The target is a UPF0033 domain-containing protein from Aggregatibacter: MEYQLDTREYRCPLPLLMTKNAVNTLAPNDVLTVWLATESDIEDFRLFCEAQQLFIDFEDQAQRILKIKKKCE

The starting antibody Fv, numbered sequentially along each chain: VH: EVQLVQSGAEVKKPGESLKISCKGSGYSSTLYWIGWVRQMPGKGLEWMGLILMLSGRAEYSPSFQGQVTISADKSITTAYLQWSSLKASDTAMYYCARVDFDFHPAIVSWGQGTLVTVSS VL: DIVMTQTPLSSPVTLGQPASISCRSSQSLLLSGEPTFLSWLQQRPGQPPRLLIYEASTRASGVPDRFSGSGAGTDFTLKISRVEAEDVGVYYCMQSIQTPFTFGGGTKVEIK

The two are predicted to dock like this:
Amino acid sequence: MEYQLDTREYRCPLPLLMTKNAVNTLAPNDVLTVWLATESDIEDFRLFCEAQQLFIDFEDQAQRILKIKKKCE
Amino acid sequence: EVQLVQSGAEVKKPGESLKISCKGSGYSSTLYWIGWVRQMPGKGLEWMGLILMLSGRAEYSPSFQGQVTISADKSITTAYLQWSSLKASDTAMYYCARVDFDFHPAIVSWGQGTLVTVSS
Amino acid sequence: DIVMTQTPLSSPVTLGQPASISCRSSQSLLLSGEPTFLSWLQQRPGQPPRLLIYEASTRASGVPDRFSGSGAGTDFTLKISRVEAEDVGVYYCMQSIQTPFTFGGGTKVEIK
């Protein structure tokens, strides 16, 4: 399944919190697309994904979009 | 159990620099913020800013932007609050606080406080 | 910035009687699908603050059930059903929906 999360209208701490909560509901092979707020640092999200063993399937820094999925086995 | 231990009380003169610390223990991850809170004598609580321990990126309340520096050394789970030039008006109790995102983003732990006295 | 307004500023109470503290936020503290981003803190004399209530109504671990929180959106209440001597201190509401986090001005509870 593909899910979408728009954080562009929110300020810290909400974009990262909303992303954390959303990824907790993903099944294997689900994809979460996240639109990042202007003030969000994409590196925070990359480090978050690494720490949570999540995979960034796609990243567009100019459009501020991440696609995140749980790693398969 | 999360514990935050702050550095000891400081007595300083105006114009001096200062760096106080907040060391955490009992953490199982680096996905948390450490916040700094000022309490002037007899007054309420004021949010100064926070730092994401994972990245070392700090954000400041507008009132404190440019007035202090918040930094961290995640290898020893320690956050810092520092002034380059203290003023008498910086006399206050300073608390660090852990902001936890596991199911309830709230301040779950407070440090014991660091009393900073700046006298001319 | 979200302004948090607490009333009363001082609440002298007879031992064993109830106390009620009000907090109002200048913006909603609800985000759809999330718990409410309101906390209550207690600061006993000479001590750091401690968490009493989070998510508007959930008691933190070790907090007696005489403390209860209620409210939604912008209007919140902390109640102490029967005030005990150990409840003396200053109580703060706090929002954590966005930075800068902001506190109410505090309510001093004291035994009269």

All structures and binding outcomes here are computed predictions, not measurements.

The first step is heavy H104M, in CDR-H3. Versus the starting design, this variant is predicted to be an equally good binder. Neither histidine nor methionine keeps a lasting hold on the target here. Elsewhere, light L31 loses its packing against target M18, at no evident cost. The start remains the working design.

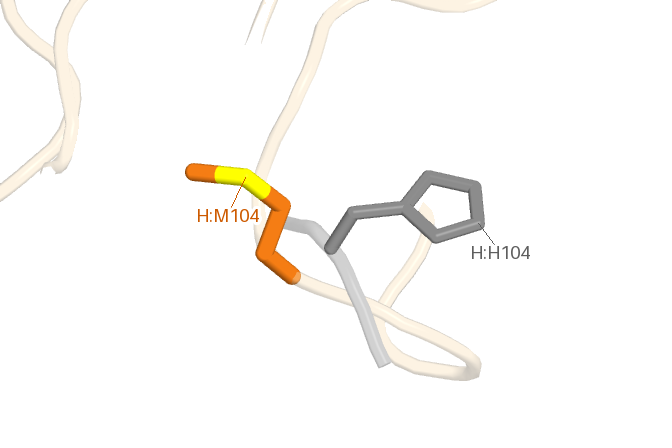
Heavy H104M, with the old side chain in gray and the new in orange; target residues, blue in close-ups, are too distant to appear here. Here and below, any dashes link polar atoms that lie close in one sampled model; the text follows the consensus of the predictions, so the two can differ.

Next come heavy D102S in CDR-H3 and light F101Y in CDR-L3. With these swaps, the modelled antibody holds the target less firmly. Heavy D102 only grazes target K20, while light F101 rests against target P13. Tyrosine's hydroxyl may fit poorly beside that nonpolar ring, but the variant cannot be placed reliably on the target, and either swap could be responsible. Neither is kept.

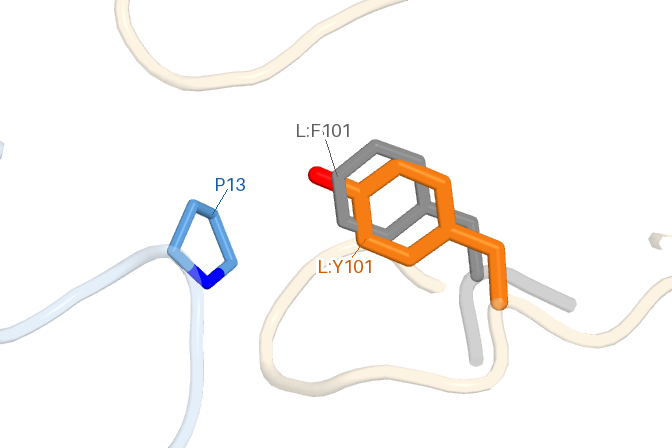
Light F101Y beside target P13.

Adding heavy F101P and heavy D102G, neighbors in CDR-H3, is expected to make binding weaker. The phenylalanine being replaced lies against target L17 and K20. Proline restricts a backbone and glycine loosens it, so the pair may reshape the loop as well as remove that ring, though there is no dependable bound structure to check. The working design stays put.

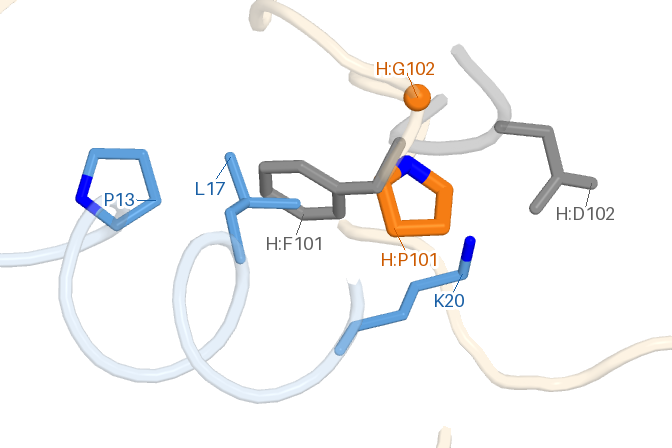
Heavy F101P and D102G with target P13, L17 and K20.

Under the pairing of heavy F101L and light F101E, interaction with the target is predicted to be disfavored. The heavy phenylalanine covers target L17 and K20, and the light one covers target P13. Where their replacements sit is uncertain. Burying a charged glutamate against proline is a plausible cost, but this step cannot separate the swaps, and both are dropped.

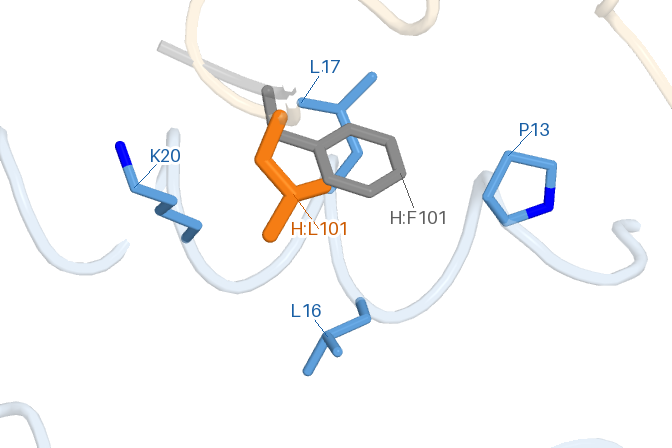
Heavy F101L among target P13, L16, L17 and K20.

The next step combines heavy W33D in CDR-H1 with heavy L54I in CDR-H2, and it seems to hurt predicted binding. Heavy W33 meets target P13 and L16, and heavy L54 meets target L47, all nonpolar partners. Aspartate trades a broad ring for a small charge, while isoleucine moves a branch closer to the backbone. Either might spoil the fit, but no clear binding arrangement emerges. The pair is set aside.

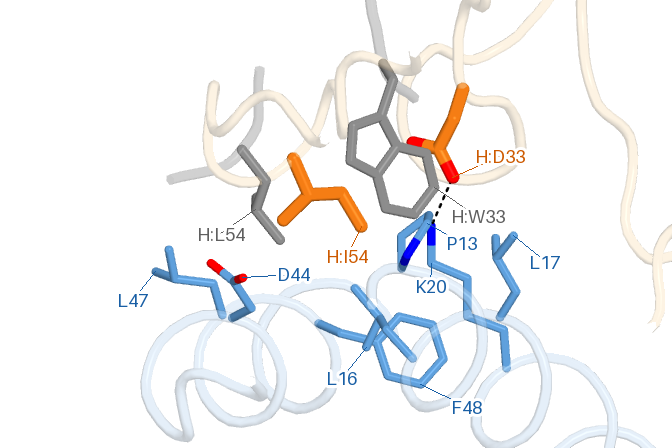
Heavy W33D and L54I with target P13, L16, L17, K20, D44, L47 and F48.

Versus the working design, a variant with heavy L31W in CDR-H1 and heavy F101L is expected to bind about as well. Tryptophan leans on target F48, as leucine does before the swap. Heavy L101 gives up the packing on target L17 and K20 and makes a backbone hydrogen bond to that lysine. Neither swap is carried forward, but the tie suggests that light F101E is the costlier half of the earlier pair.

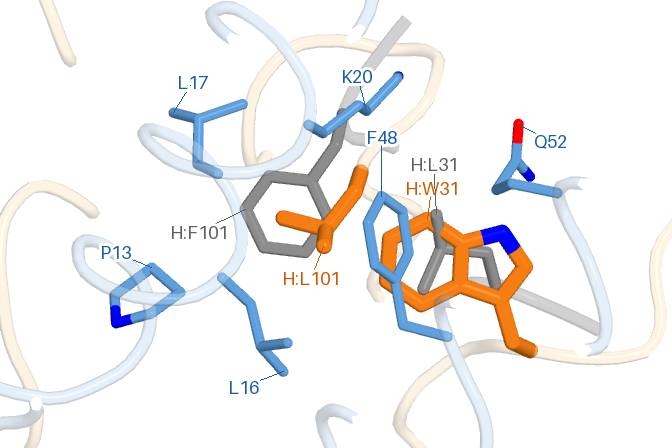
Heavy L31W and F101L with target P13, L16, L17, K20, F48 and Q52.

With heavy P105K in CDR-H3 and light I97F in CDR-L3, the computed hold on the target is looser. Heavy P105 sits against target L17, and light I97 just brushes target P13 and L14. A long, charged lysine may suit this greasy patch poorly, although the variant's placement is too doubtful to assign blame. Both swaps are left behind.

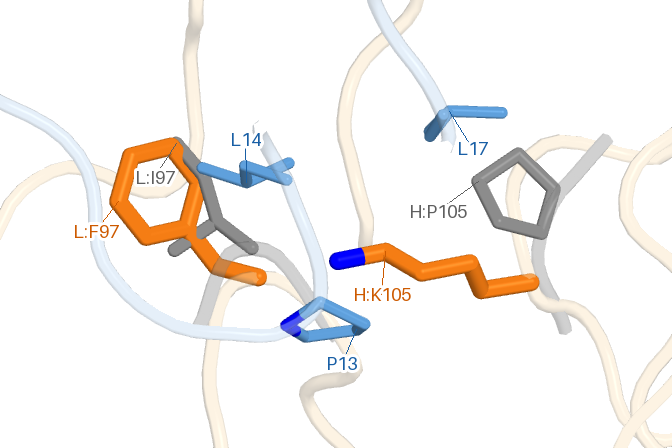
Heavy P105K and light I97F near target P13, L14 and L17.

Adding heavy P105W alone is predicted to weaken binding, so the proline stays. Its contact with target L17 has no trustworthy counterpart in the variant. Since both a charged and an aromatic replacement appear in weaker designs, proline's small size or its shaping of the loop may be what matters.

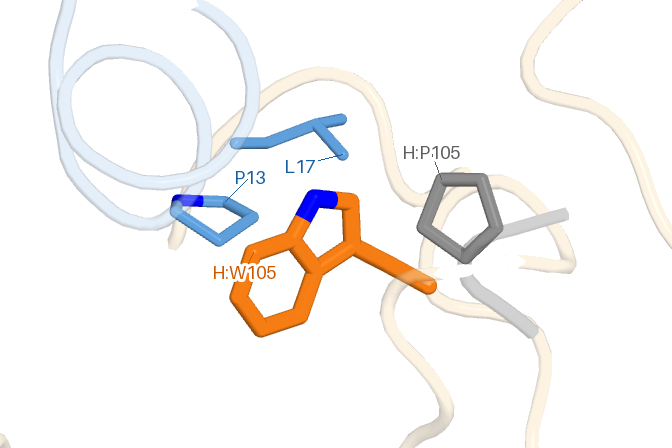
Heavy P105W laid onto the earlier design's pose, with target P13 and L17.

Under heavy W33Y, the modelled interaction is favored. Tryptophan packs against target P13 and L16, whereas tyrosine packs against target C12 and P13. The smaller ring may settle more comfortably here while still offering proline an aromatic face, something the earlier aspartate cannot do. This variant becomes the working design.

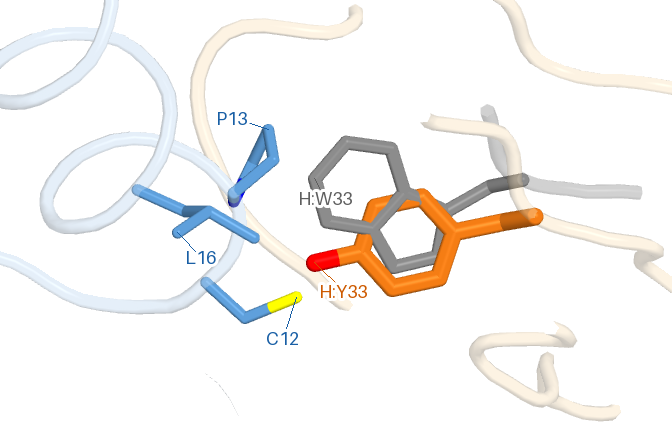
Heavy W33Y with target C12, P13 and L16.

Heavy L54I and heavy S55N, side by side in CDR-H2, seem to hurt predicted binding badly. In the working design, the leucine lies across target L47 and F48, and the serine hydrogen bonds to target D44. The swaps look conservative, yet the variant finds no convincing position on the target. This stretch may need particular shapes as well as the matching chemistry. Neither swap is kept.

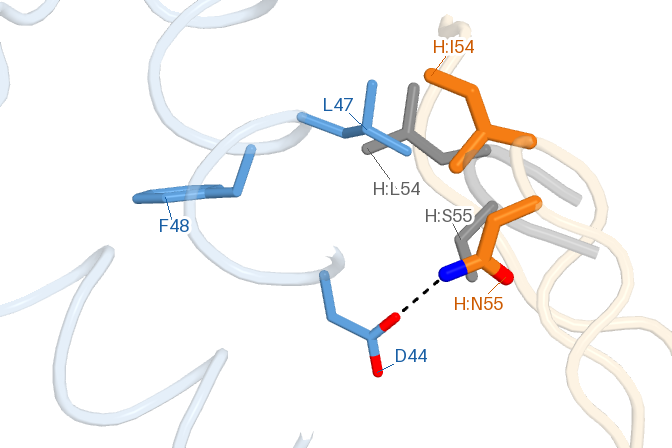
Heavy L54I and S55N with target D44, L47 and F48.

Next is heavy R57Y, also in CDR-H2. Versus the working design, it is predicted to be the weaker binder. Arginine lies against target D41 and D44 and forms a salt bridge with the latter. Tyrosine still touches target D41 and hydrogen bonds to the backbone of target E39, but the salt bridge is gone. Heavy S55 also gains packing on target D44, while heavy E59 loses target C12. This acidic patch probably prefers a positive charge, and arginine stays.

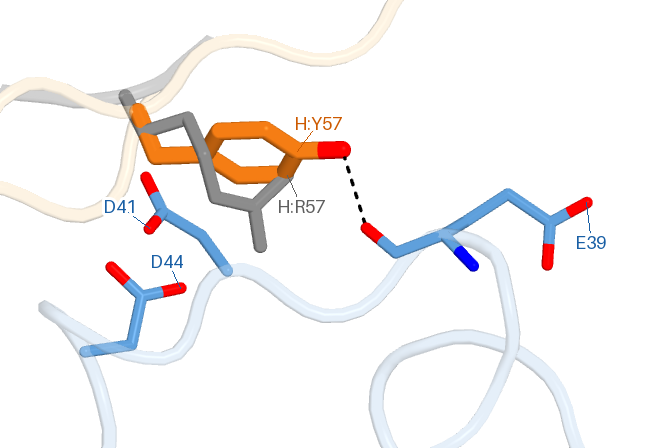
Heavy R57Y with target E39, D41 and D44.

With heavy F101L and light I97Y, the antibody is expected to hold the target more firmly. By now heavy F101 touches target P13, L16, L17 and K20. Leucine keeps the packing on target L16 and L17 and makes a backbone hydrogen bond to target K20. Light Y97, like the isoleucine it replaces, rests on target L14, perhaps covering it better with its ring. The credit belongs to the pair, and both join the working design.

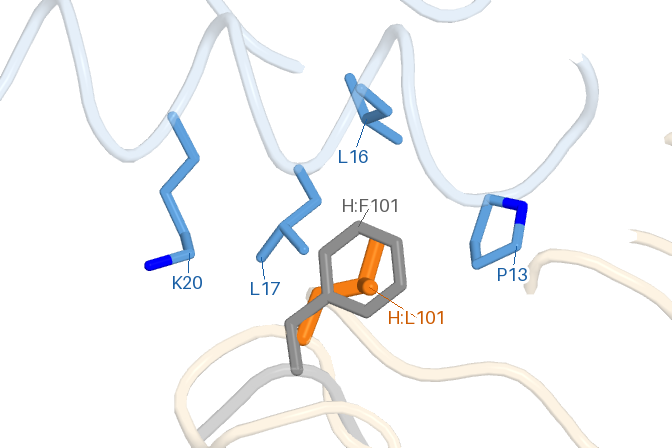
Heavy F101L shown with target P13, L16, L17 and K20.

Adding heavy H104M together with light P35Y, in CDR-L1, is predicted to make binding tighter. Neither old residue has a consistent target contact. Methionine now reaches target L17 and N21, and tyrosine skims that same asparagine. Salt bridges appear from heavy R57 to target D41 and from heavy D102 to target K20, and light T99 gains a hydrogen bond to the backbone of target C12.

In exchange, heavy P105 leaves target L17, and the hydrogen bonds from heavy L101 to target K20 and from light E34 to target N21 disappear. Heavy H104M alone is neutral in the starting design, so the gain may depend on light Y35 or on the swaps adopted since. Both are carried forward.

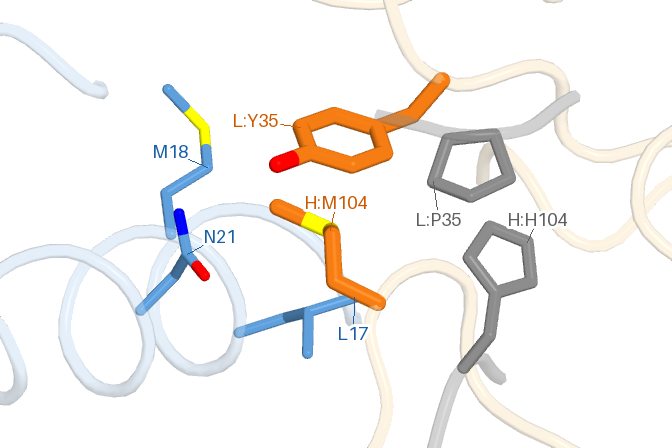
Heavy H104M and light P35Y with target L17, M18 and N21.

Under heavy T30Y in CDR-H1 and light L31R in CDR-L1, the computed interaction is strongly disfavored. Heavy T30 only just reaches target Q52, and tyrosine finds no stable partner. Light L31 nestles among target Y10, L14 and M18, of which arginine keeps only M18. Heavy M104 also loses target L17 and N21, though heavy P105 regains the leucine. Putting a charge into a hydrophobic cluster is the likelier cause, but it is not tested alone. The pair is dropped.

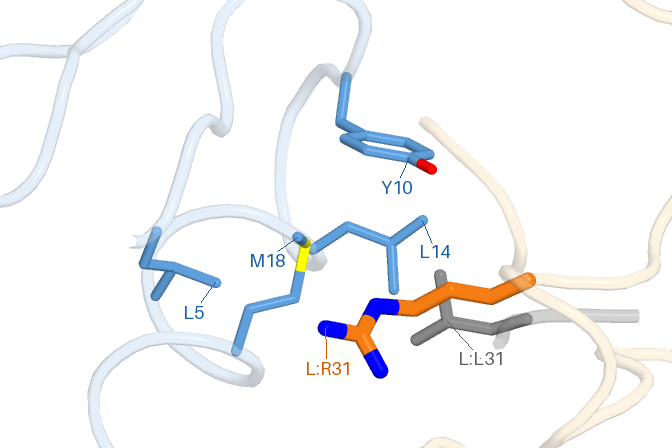
Light L31R with target L5, Y10, L14 and M18.

The combination of heavy L54D and heavy R57S seems to do great harm to modelled binding. Leucine's packing on target L47 and F48 shrinks to a glancing touch of L47. Serine hydrogen bonds to target D41 and D44, replacing arginine's salt bridges. Together the swaps remove nonpolar surface and make the loop more negative beside an acidic patch, which probably explains the drop. The working design is unchanged.

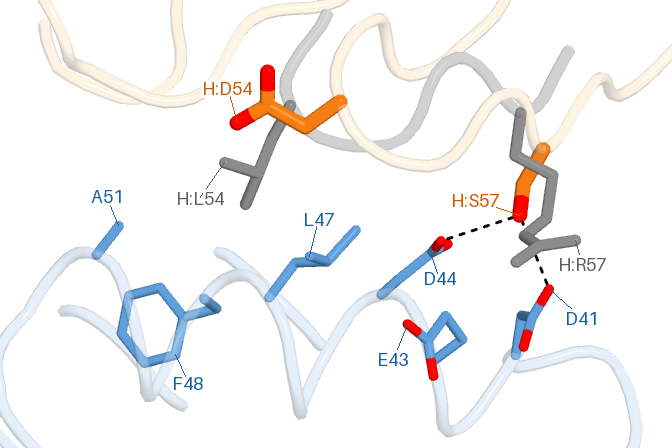
Heavy L54D and R57S with target D41, E43, D44, L47, F48 and A51.

Versus the working design, light S96G in CDR-L3 is predicted to give an equally good binder. Serine and glycine both make only faint contact with target P13, so the side chain appears to contribute little. The serine stays.

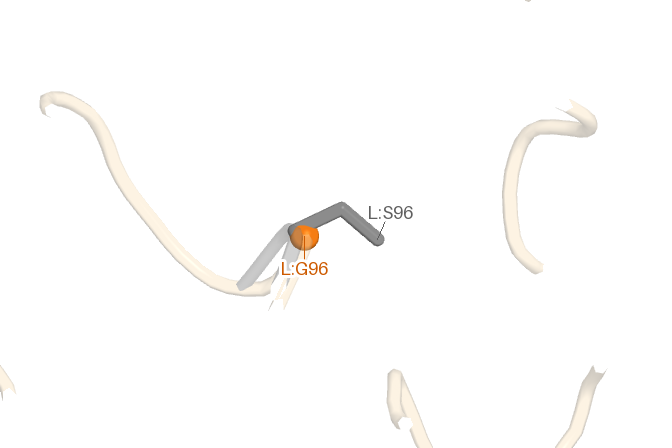
Light S96G, with no target residue near enough to draw.

The best design overall carries heavy W33Y, F101L and H104M with light P35Y and I97Y. It is predicted to bind far better than the start, and its interface is modelled with confidence.

Its sequence: VH: EVQLVQSGAEVKKPGESLKISCKGSGYSSTLYYIGWVRQMPGKGLEWMGLILMLSGRAEYSPSFQGQVTISADKSITTAYLQWSSLKASDTAMYYCARVDLDFMPAIVSWGQGTLVTVSS VL: DIVMTQTPLSSPVTLGQPASISCRSSQSLLLSGEYTFLSWLQQRPGQPPRLLIYEASTRASGVPDRFSGSGAGTDFTLKISRVEAEDVGVYYCMQSYQTPFTFGGGTKVEIK

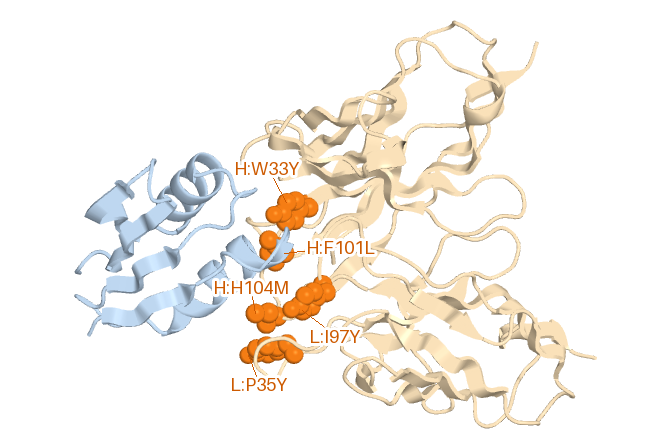
The whole final complex, with the target in pale blue, the antibody in pale orange and side chains that differ from the start as orange spheres.

What does this target want from a binder? The predictions favor nonpolar cover for the target helix running through P13, L14, L16, L17 and M18. Tyrosine at heavy 33 and phenylalanine at light 101 meet the proline. Leucine at heavy 101 and light 31, methionine at heavy 104 and aromatic rings at light 37 and 97 cover the rest. Next door, light T99 hydrogen bonds to the target loop at R11 and C12. Of the adopted swaps, only heavy W33Y shows a benefit by itself; the others are supported as pairs.

On the neighboring surface, the predictions favor leucine at heavy 54 against target L47 and F48, a small hydrogen bond donor at heavy 55 for target D44, and arginine at heavy 57 for target D41 and D44.

They argue against removing that arginine or putting a bulky residue in place of heavy P105. Less directly, since the evidence comes from paired swaps, they also discourage charges at heavy 33, heavy 54, light 31 and light 101, proline and glycine together at heavy 101 and 102, and even modest changes of shape at heavy 54 and 55.